# Fitting a nanobody to the helices of cytochrome c oxidase assembly factor 5

A helical surface that mixes charged and hydrophobic side chains poses a chemical problem: a binder must cover the nonpolar groups without stranding polar ones away from water. Here the surface belonged to cytochrome c oxidase assembly factor 5 from Chytridiomycetes, and the binder was a nanobody.

Target sequence: MPSCKKLFDDLVVCLSASDCVLVEKNRVKECLDKKHDESVPKECRLLQESYFACKRSVVDPRRRFRGPLGGRPEDSNSNDDNQ

Starting nanobody: DVQLVESGGGLVQAGGSLRLSCAASGFTISDNAVYWGRQAPGKGREWVSGILMTIGSGAYASSVKGRFTISRDNAKNTLYLQMNNLKPEDTALYYCVKLSYLDEYSEDFDDLYYYWGQGTQVTVSS

Predicted starting complex, target first:
Amino acid sequence: MPSCKKLFDDLVVCLSASDCVLVEKNRVKECLDKKHDESVPKECRLLQESYFACKRSVVDPRRRFRGPLGGRPEDSNSNDDNQ
Amino acid sequence: DVQLVESGGGLVQAGGSLRLSCAASGFTISDNAVYWGRQAPGKGREWVSGILMTIGSGAYASSVKGRFTISRDNAKNTLYLQMNNLKPEDTALYYCVKLSYLDEYSEDFDDLYYYWGQGTQVTVSS
């Protein structure tokens, strides 16, 4: 399985070059929020989707045992069996 | 063992051109994100340009778009910035930055780790 590192790196670069970061002076992390869609190019959103899909497949349920398995159900709801 | 050495700066007249180089060692630029930034006198650091590896194109701050061109030579492990039509407001210390994961297991964008070059001075006179 290819590394998610290049996708993460490209996403950071893409967001760092966006008006969301350069004009509005937002942090890269805050530009992930879709409320910034007017100032974030669609290419960055495609990278964002690819990156989080990649991270989800690398971090399978066995590696999430220490995390939200017993906690918040947001990941469960997002893939709520319309799998 | 990660090192970034910038060169190619200098004094140039407005409208002139310079090409900056960032020689990398301790890692391979084809496998890593390396970007150009700058810091003008009396201002904070600014992101200038980077290469999107999965898309294969350069990204630019709006203030330099159309005037600057980023490129790399993977055989020489070197990142370049061609700066054309330089303006006095382009006067700054130009540096390259390597982006790294601080914790590969963490998925927090706030935990980015950065190596910084020493920079090369670009001064544009009217």

All structures were computed, and every effect on binding came from a calculated interface score rather than an experiment. Numbering runs sequentially along each chain, without an antibody numbering scheme. Each trial altered the running best, initially the starting nanobody, and was compared with it.

## Trial 1: Y to G at position 105

Predicted binding was unchanged. The binder's Y105, in CDR3, had no stable contact with the target, and glycine only grazed the target's K5. The ring appeared dispensable, and the starting design remained the running best.

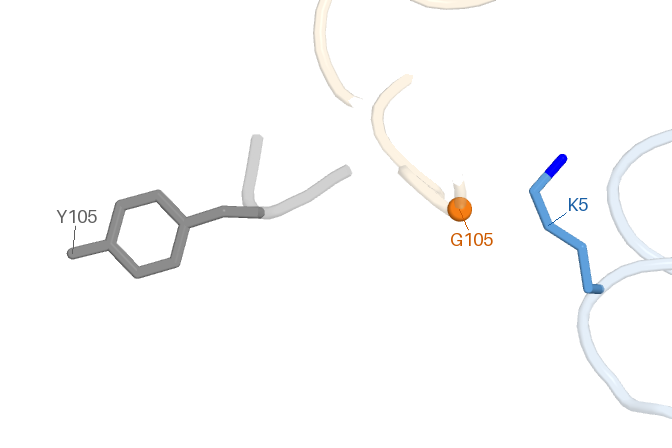
Y to G at position 105 near target K5, with the old binder overlaid on the new pose, the old side chain gray, the new residue orange and the target blue. The close-ups each come from a single predicted structure, whose polar contacts are dashed; the text counts only contacts that most of the models share.

## Trial 2: D to N at position 108 and F to Y at position 109

This CDR3 pair scored level with the running best and was not kept. Binder residue 108 made no lasting contact in either form. F109 lay against the target's F8, L11, V12, K29, L32 and Y51; tyrosine gave up L11 and Y51 but reached V28. This largely hydrophobic patch seemed to accept either ring.

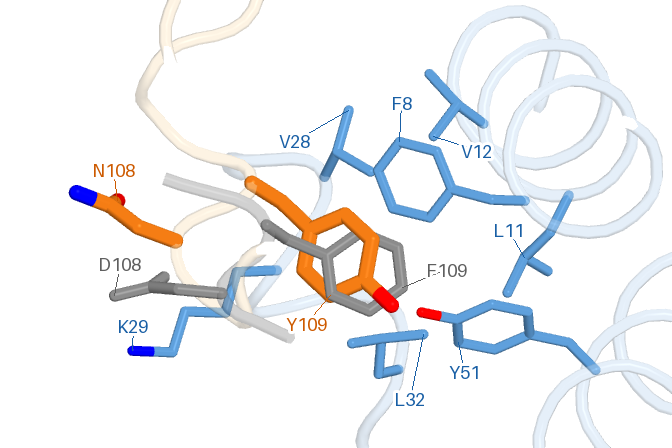
D to N at position 108 and F to Y at position 109, with target F8, L11, V12, V28, K29, L32 and Y51.

## Trial 3: L to M at position 112

Methionine left predicted binding unchanged and was not adopted. The binder's L112, in CDR3, touched the target's F8 and V12, while methionine held only V12. That reduced hydrophobic coverage was apparently enough.

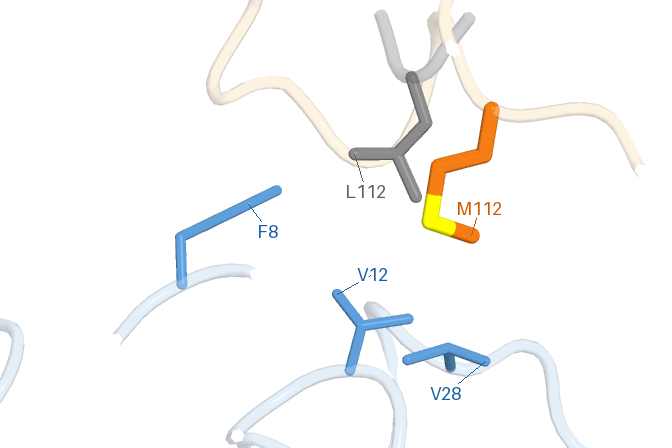
L to M at position 112, with target F8, V12 and V28.

## Trial 4: D to N at position 110

Removing this CDR3 charge was expected neither to help nor to hurt, and aspartate stayed. The binder's D110 formed salt bridges with the target's R27 and K29, whereas asparagine merely brushed K29. Surface salt bridges often contribute little because water competes for both partners, which may have applied here.

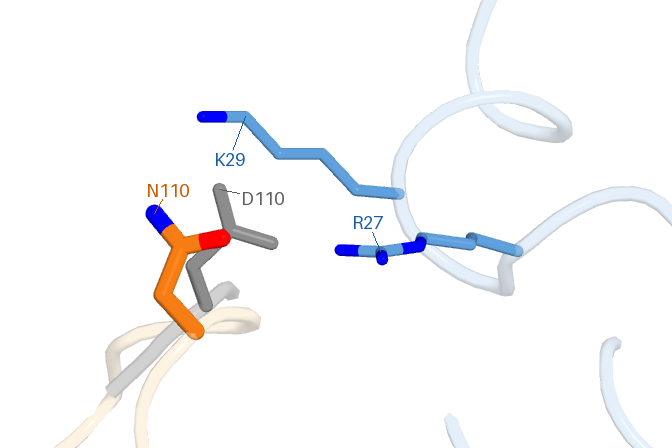
D to N at position 110, with target R27 and K29.

## Trial 5: Y to D at position 105

The variant scored about the same as the running best and was set aside. Neither tyrosine nor aspartate engaged the target steadily, suggesting that this CDR3 position could tolerate a charge as well as the loss of its ring.

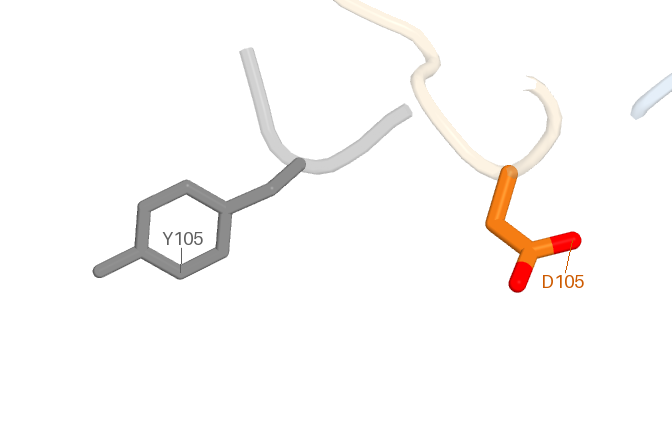
Y to D at position 105, with the old binder overlaid on the new pose and no target residue close enough to draw.

## Trial 6: L to F at position 99 and Y to S at position 105

Predicted binding was unchanged by these CDR3 substitutions, and neither was retained. Phenylalanine rested on the target's D9 and V12, as the binder's L99 had, so the larger side chain found no new partner. Serine at 105 stayed clear of the target.

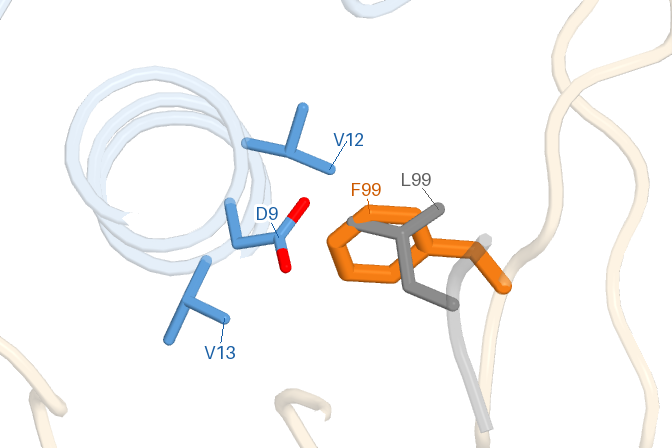
L to F at position 99, with target D9, V12 and V13.

## Trial 7: Y to I at position 35 and Y to F at position 113

This design was predicted to bind far better and became the running best. In CDR1, the binder's Y35 had only skimmed the target's V13, whereas isoleucine packed against it. Residue 113, in CDR3, had no steady target contact before or after. Elsewhere, binder S30 gained a backbone hydrogen bond to target K6, and binder S62 a hydrogen bond to target D19.

A compact aliphatic side chain is a natural partner for valine, making I35 a plausible explanation. Neither substitution was tested alone, however, so the credit belonged to the pair.

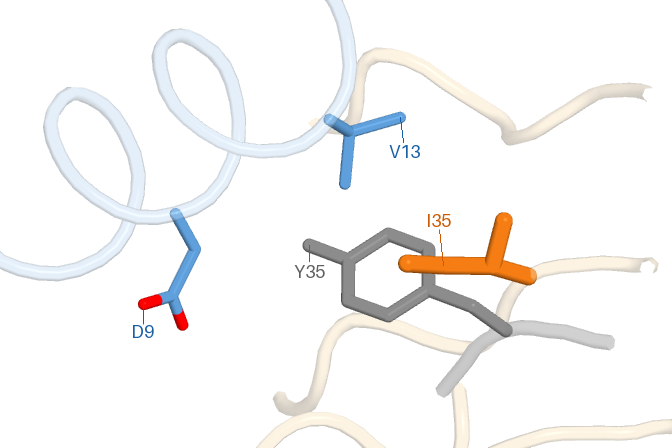
Y to I at position 35, with target D9 and V13.

## Trial 8: T to R at position 54

Arginine scored far below the running best and was rejected. The binder's T54, in CDR2, nestled against the target's K6, L7 and D10, hydrogen bonding to D10 through both backbone and side chain. Arginine kept only the backbone bond and the L7 contact. Despite its complementary charge, it formed no salt bridge with D10, perhaps being too long to replace the hydroxyl.

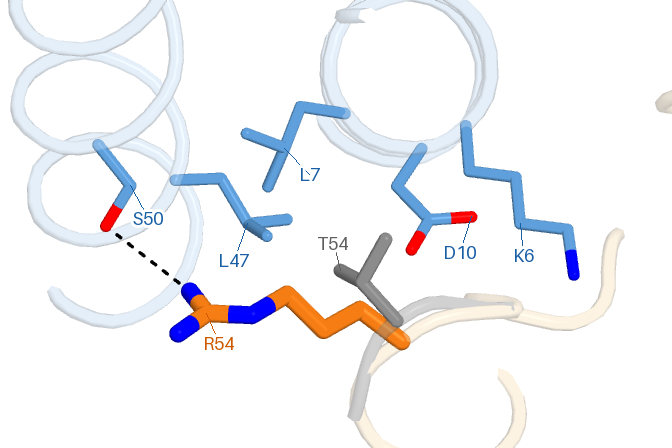
T to R at position 54, with target K6, L7, D10, L47 and S50.

## Trial 9: L to E at position 52 and D to E at position 108

Predicted binding was greatly reduced, and the pair was dropped. The binder's L52, in CDR2, covered the target's D10, V13, C14 and L47; glutamate retained only D10. Binder residue 108 just grazed target F8 in both forms. Lost hydrophobic packing and an acid placed beside another acid were plausible causes, although the substitutions were not separated.

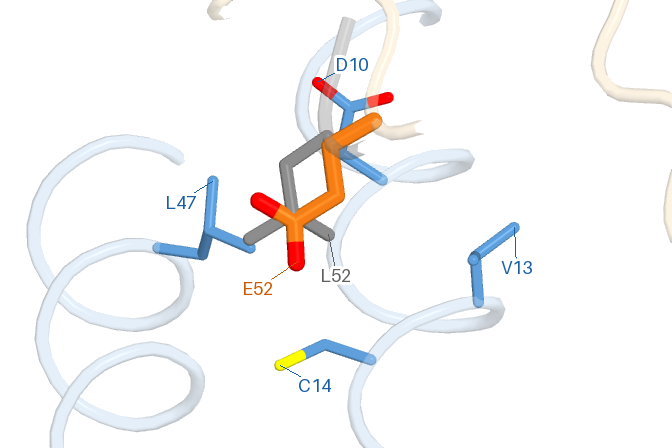
L to E at position 52, with target D10, V13, C14 and L47.

## Trial 10: Y to G at position 101

This CDR3 substitution was expected to hurt badly and was not kept. The binder's Y101 lay against the target's K5 and F8 and hydrogen bonded to D9. Glycine scarcely reached K5. New hydrogen bonds from CDR1 to K5 apparently could not replace the ring and hydroxyl, and glycine may also have loosened the loop.

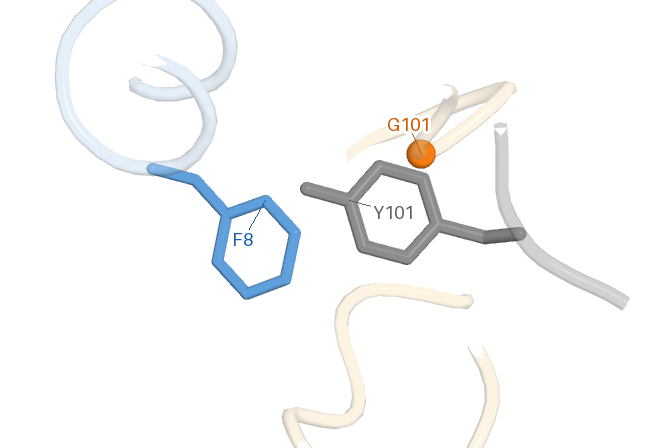
Y to G at position 101, with target F8 and the old binder overlaid on the new pose.

## Trial 11: T to I at position 54

Isoleucine was far inferior by the score, so threonine stayed. It preserved the packing against the target's K6, L7 and D10 and the backbone bond to D10, but lost the side-chain hydrogen bond. Since both residues are β-branched, the comparison pointed to the hydroxyl: covering a carboxylate without giving it a partner is costly.

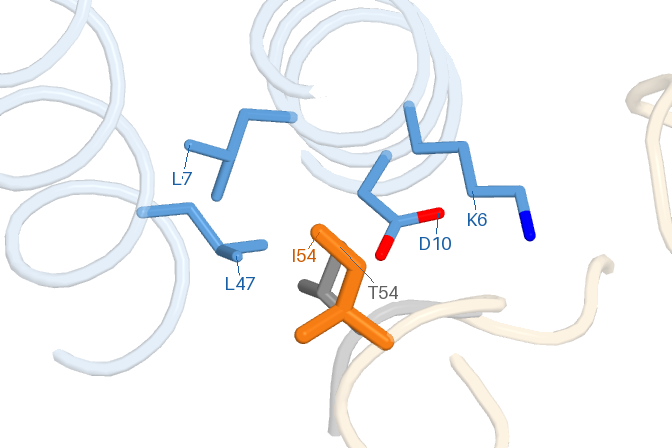
T to I at position 54, with target K6, L7, D10 and L47.

## Trial 12: I to W at position 55

The tryptophan variant was predicted to bind much worse and was discarded. The binder's I55, in CDR2, touched the target's L47, and tryptophan extended that contact to E43 and L46. Meanwhile, binder T54 lost its packing against target K6 and D10. The bulky ring may have gained surface at the expense of its neighbour's fit.

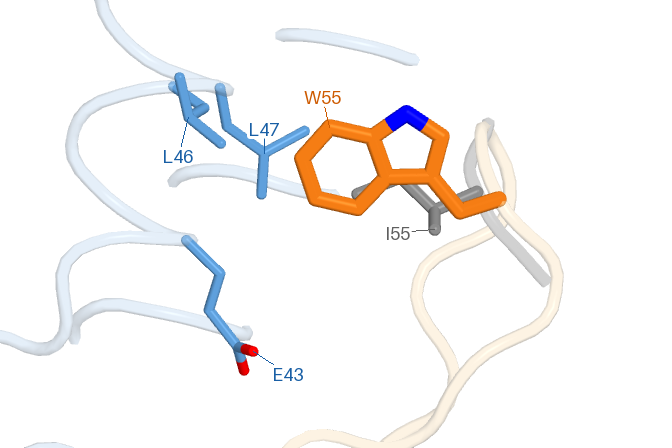
I to W at position 55, with target E43, L46 and L47.

## Trial 13: A to N at position 33 and G to W at position 50

Together these scored far below the running best, and neither was adopted. In CDR1, the binder's A33 had touched target D9, while asparagine met V13 instead. In CDR2, tryptophan lay on target V13 and A17, where G50 had hardly reached V13. Binder L52 lost V13, and binder D31 lost its salt bridge to target K6. Crowding seemed likely, though either substitution could have caused it.

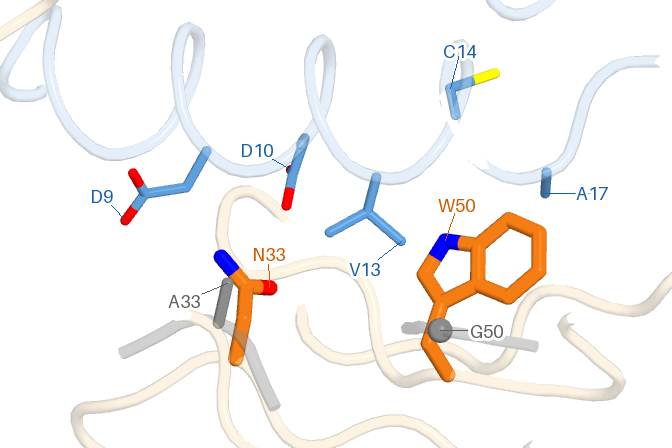
A to N at position 33 and G to W at position 50, with target D9, D10, V13, C14 and A17.

## Trial 14: E to A at position 107

Predicted binding was improved, and this design became the running best. The binder's E107, in CDR3, had contacted the target's K5, F8 and Y51, with a hydrogen bond to Y51 and a salt bridge to K55. Alanine still touched K5 and F8 and bonded to Y51 through its backbone.

The salt bridge vanished, but the backbone of binder S106 now bonded to target K55, and binder D31 and N32 gained hydrogen bonds to target K5. The smaller residue may have let the loop settle while avoiding the cost of stripping water from a carboxylate.

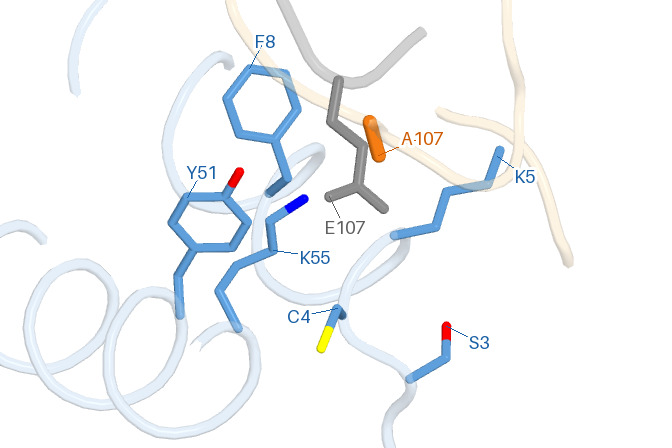
E to A at position 107, with target K5, F8, Y51 and K55.

## Trial 15: L to Y at position 52 and A to L at position 59

This CDR2 pair was expected to hurt greatly and was rejected. Tyrosine kept the target's D10, C14 and L47 and hydrogen bonded to E43, but lost V13. Leucine at 59 pressed on target V13 and C14, which alanine had only brushed, while binder I35 lost V13. The added bulk may have disrupted the fit around that valine, with neither substitution isolated as the cause.

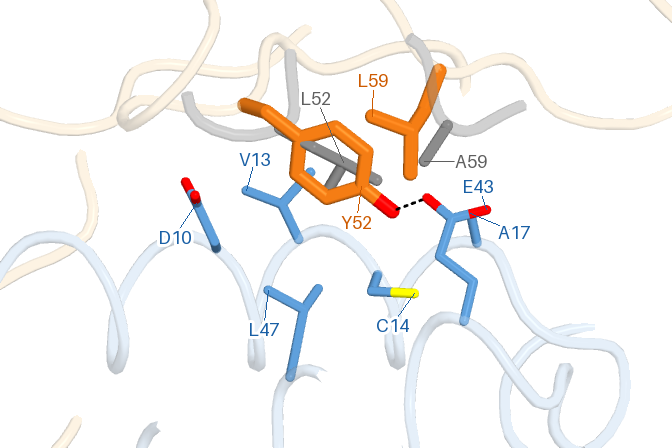
L to Y at position 52 and A to L at position 59, with target D10, V13, C14, A17, E43 and L47.

## Trial 16: L to I at position 52

The isomer was predicted to bind worse, and leucine stayed. Isoleucine retained the target's D10 and C14 but lost V13 and L47, and the adjacent binder residues M53 and T54 also shed packing contacts. With size and hydrophobicity essentially constant, the position of the branch appeared to matter.

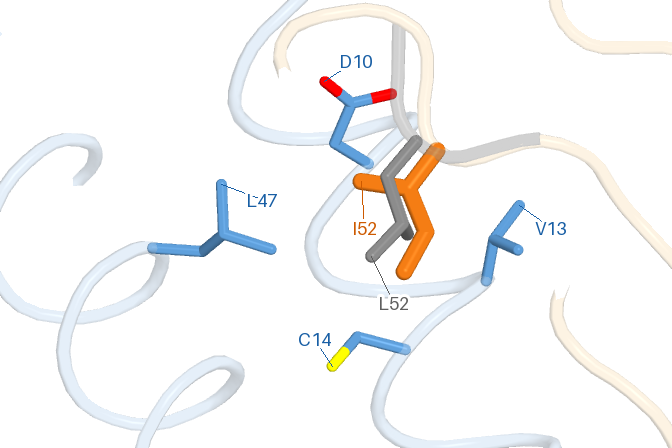
L to I at position 52, with target D10, V13, C14 and L47.

## Trial 17: T to S at position 54

Serine left predicted binding unchanged and was not carried forward. It lost threonine's packing against the target's K6, L7 and D10, yet preserved the backbone and side-chain hydrogen bonds to D10. Set beside arginine and isoleucine, it suggested that the hydroxyl mattered more than the packing.

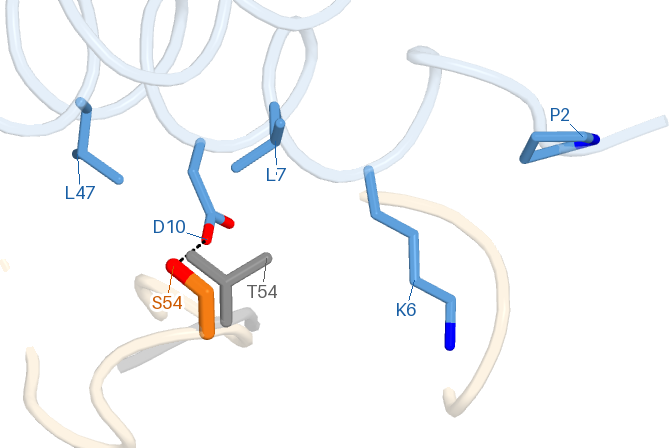
T to S at position 54, with target K6, L7 and D10.

## Trial 18: L to Y at position 52 and F to L at position 109

The combination was far inferior by the score and was dropped. Beforehand, binder L52 had covered target D10, V13, C14 and L47, and binder F109 had covered target F8, V12, V28, K29 and L32. The variant gave no reliable pose, so contacts could not explain the result or apportion it.

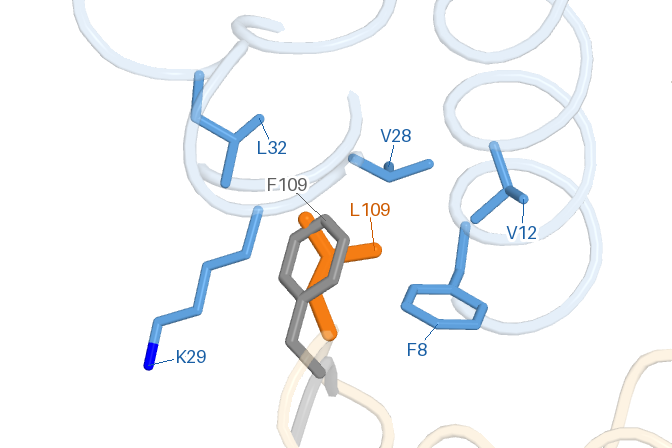
F to L at position 109 in an uncertain pose, with target F8, V12, V28, K29 and L32.

## Trial 19: L to M at position 52

Predicted binding was sharply reduced, and the running best stood. Methionine kept the target's D10, V13 and C14 but missed L47. Binder I35 also lost target V13, and binder S62 its bond to target D19. Leucine's shape again seemed important, though the contacts did not clearly explain why methionine cost so much.

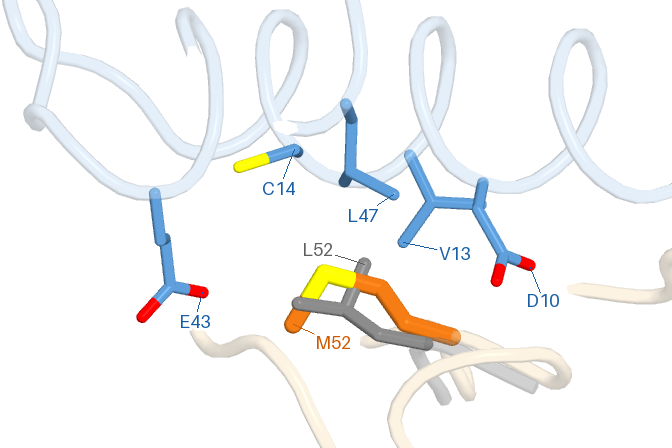
L to M at position 52, with target D10, V13, C14, E43 and L47.

## The overall best design

The best design came from trial 14 and carried Y to I at position 35, Y to F at position 113 and E to A at position 107. It was predicted to bind far better than the start, with a confidently modelled interface.

Final nanobody: DVQLVESGGGLVQAGGSLRLSCAASGFTISDNAVIWGRQAPGKGREWVSGILMTIGSGAYASSVKGRFTISRDNAKNTLYLQMNNLKPEDTALYYCVKLSYLDEYSADFDDLFYYWGQGTQVTVSS

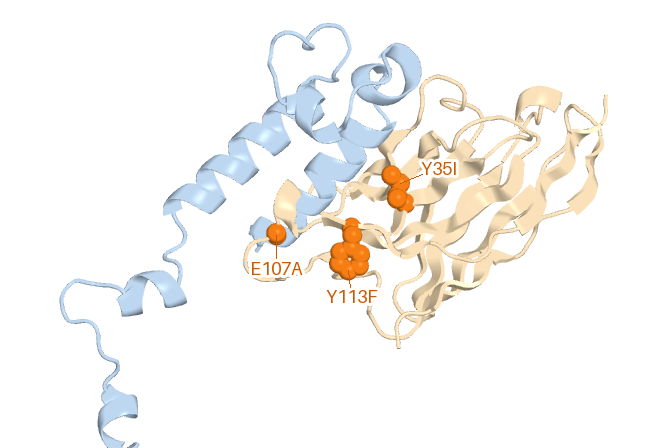
The whole final complex, with the target pale blue, the binder pale orange and the side chains that differ from the start as orange spheres.

## What this target wants from a binder

The predictions favored close-fitting aliphatic groups around the target's V13: leucine at binder position 52, also reaching target C14 and L47, and isoleucine at 35, introduced together with F113. They favored a small hydroxyl side chain at binder 54 for target D10, tyrosine at binder 101 for target K5, F8 and D9, and alanine over glutamate at binder 107. Phenylalanine or tyrosine at binder 109 covered the patch around target F8, V12 and L32, while positions 105 and 110 tolerated the changes tried.

The predictions argued against replacing the binder's L52, removing the hydroxyl at 54, stripping away Y101, or adding bulk at 55 or in the pairs tried around target V13. Overall, they favored matched shapes and well-placed hydrogen bonds over larger side chains or salt bridges for their own sake.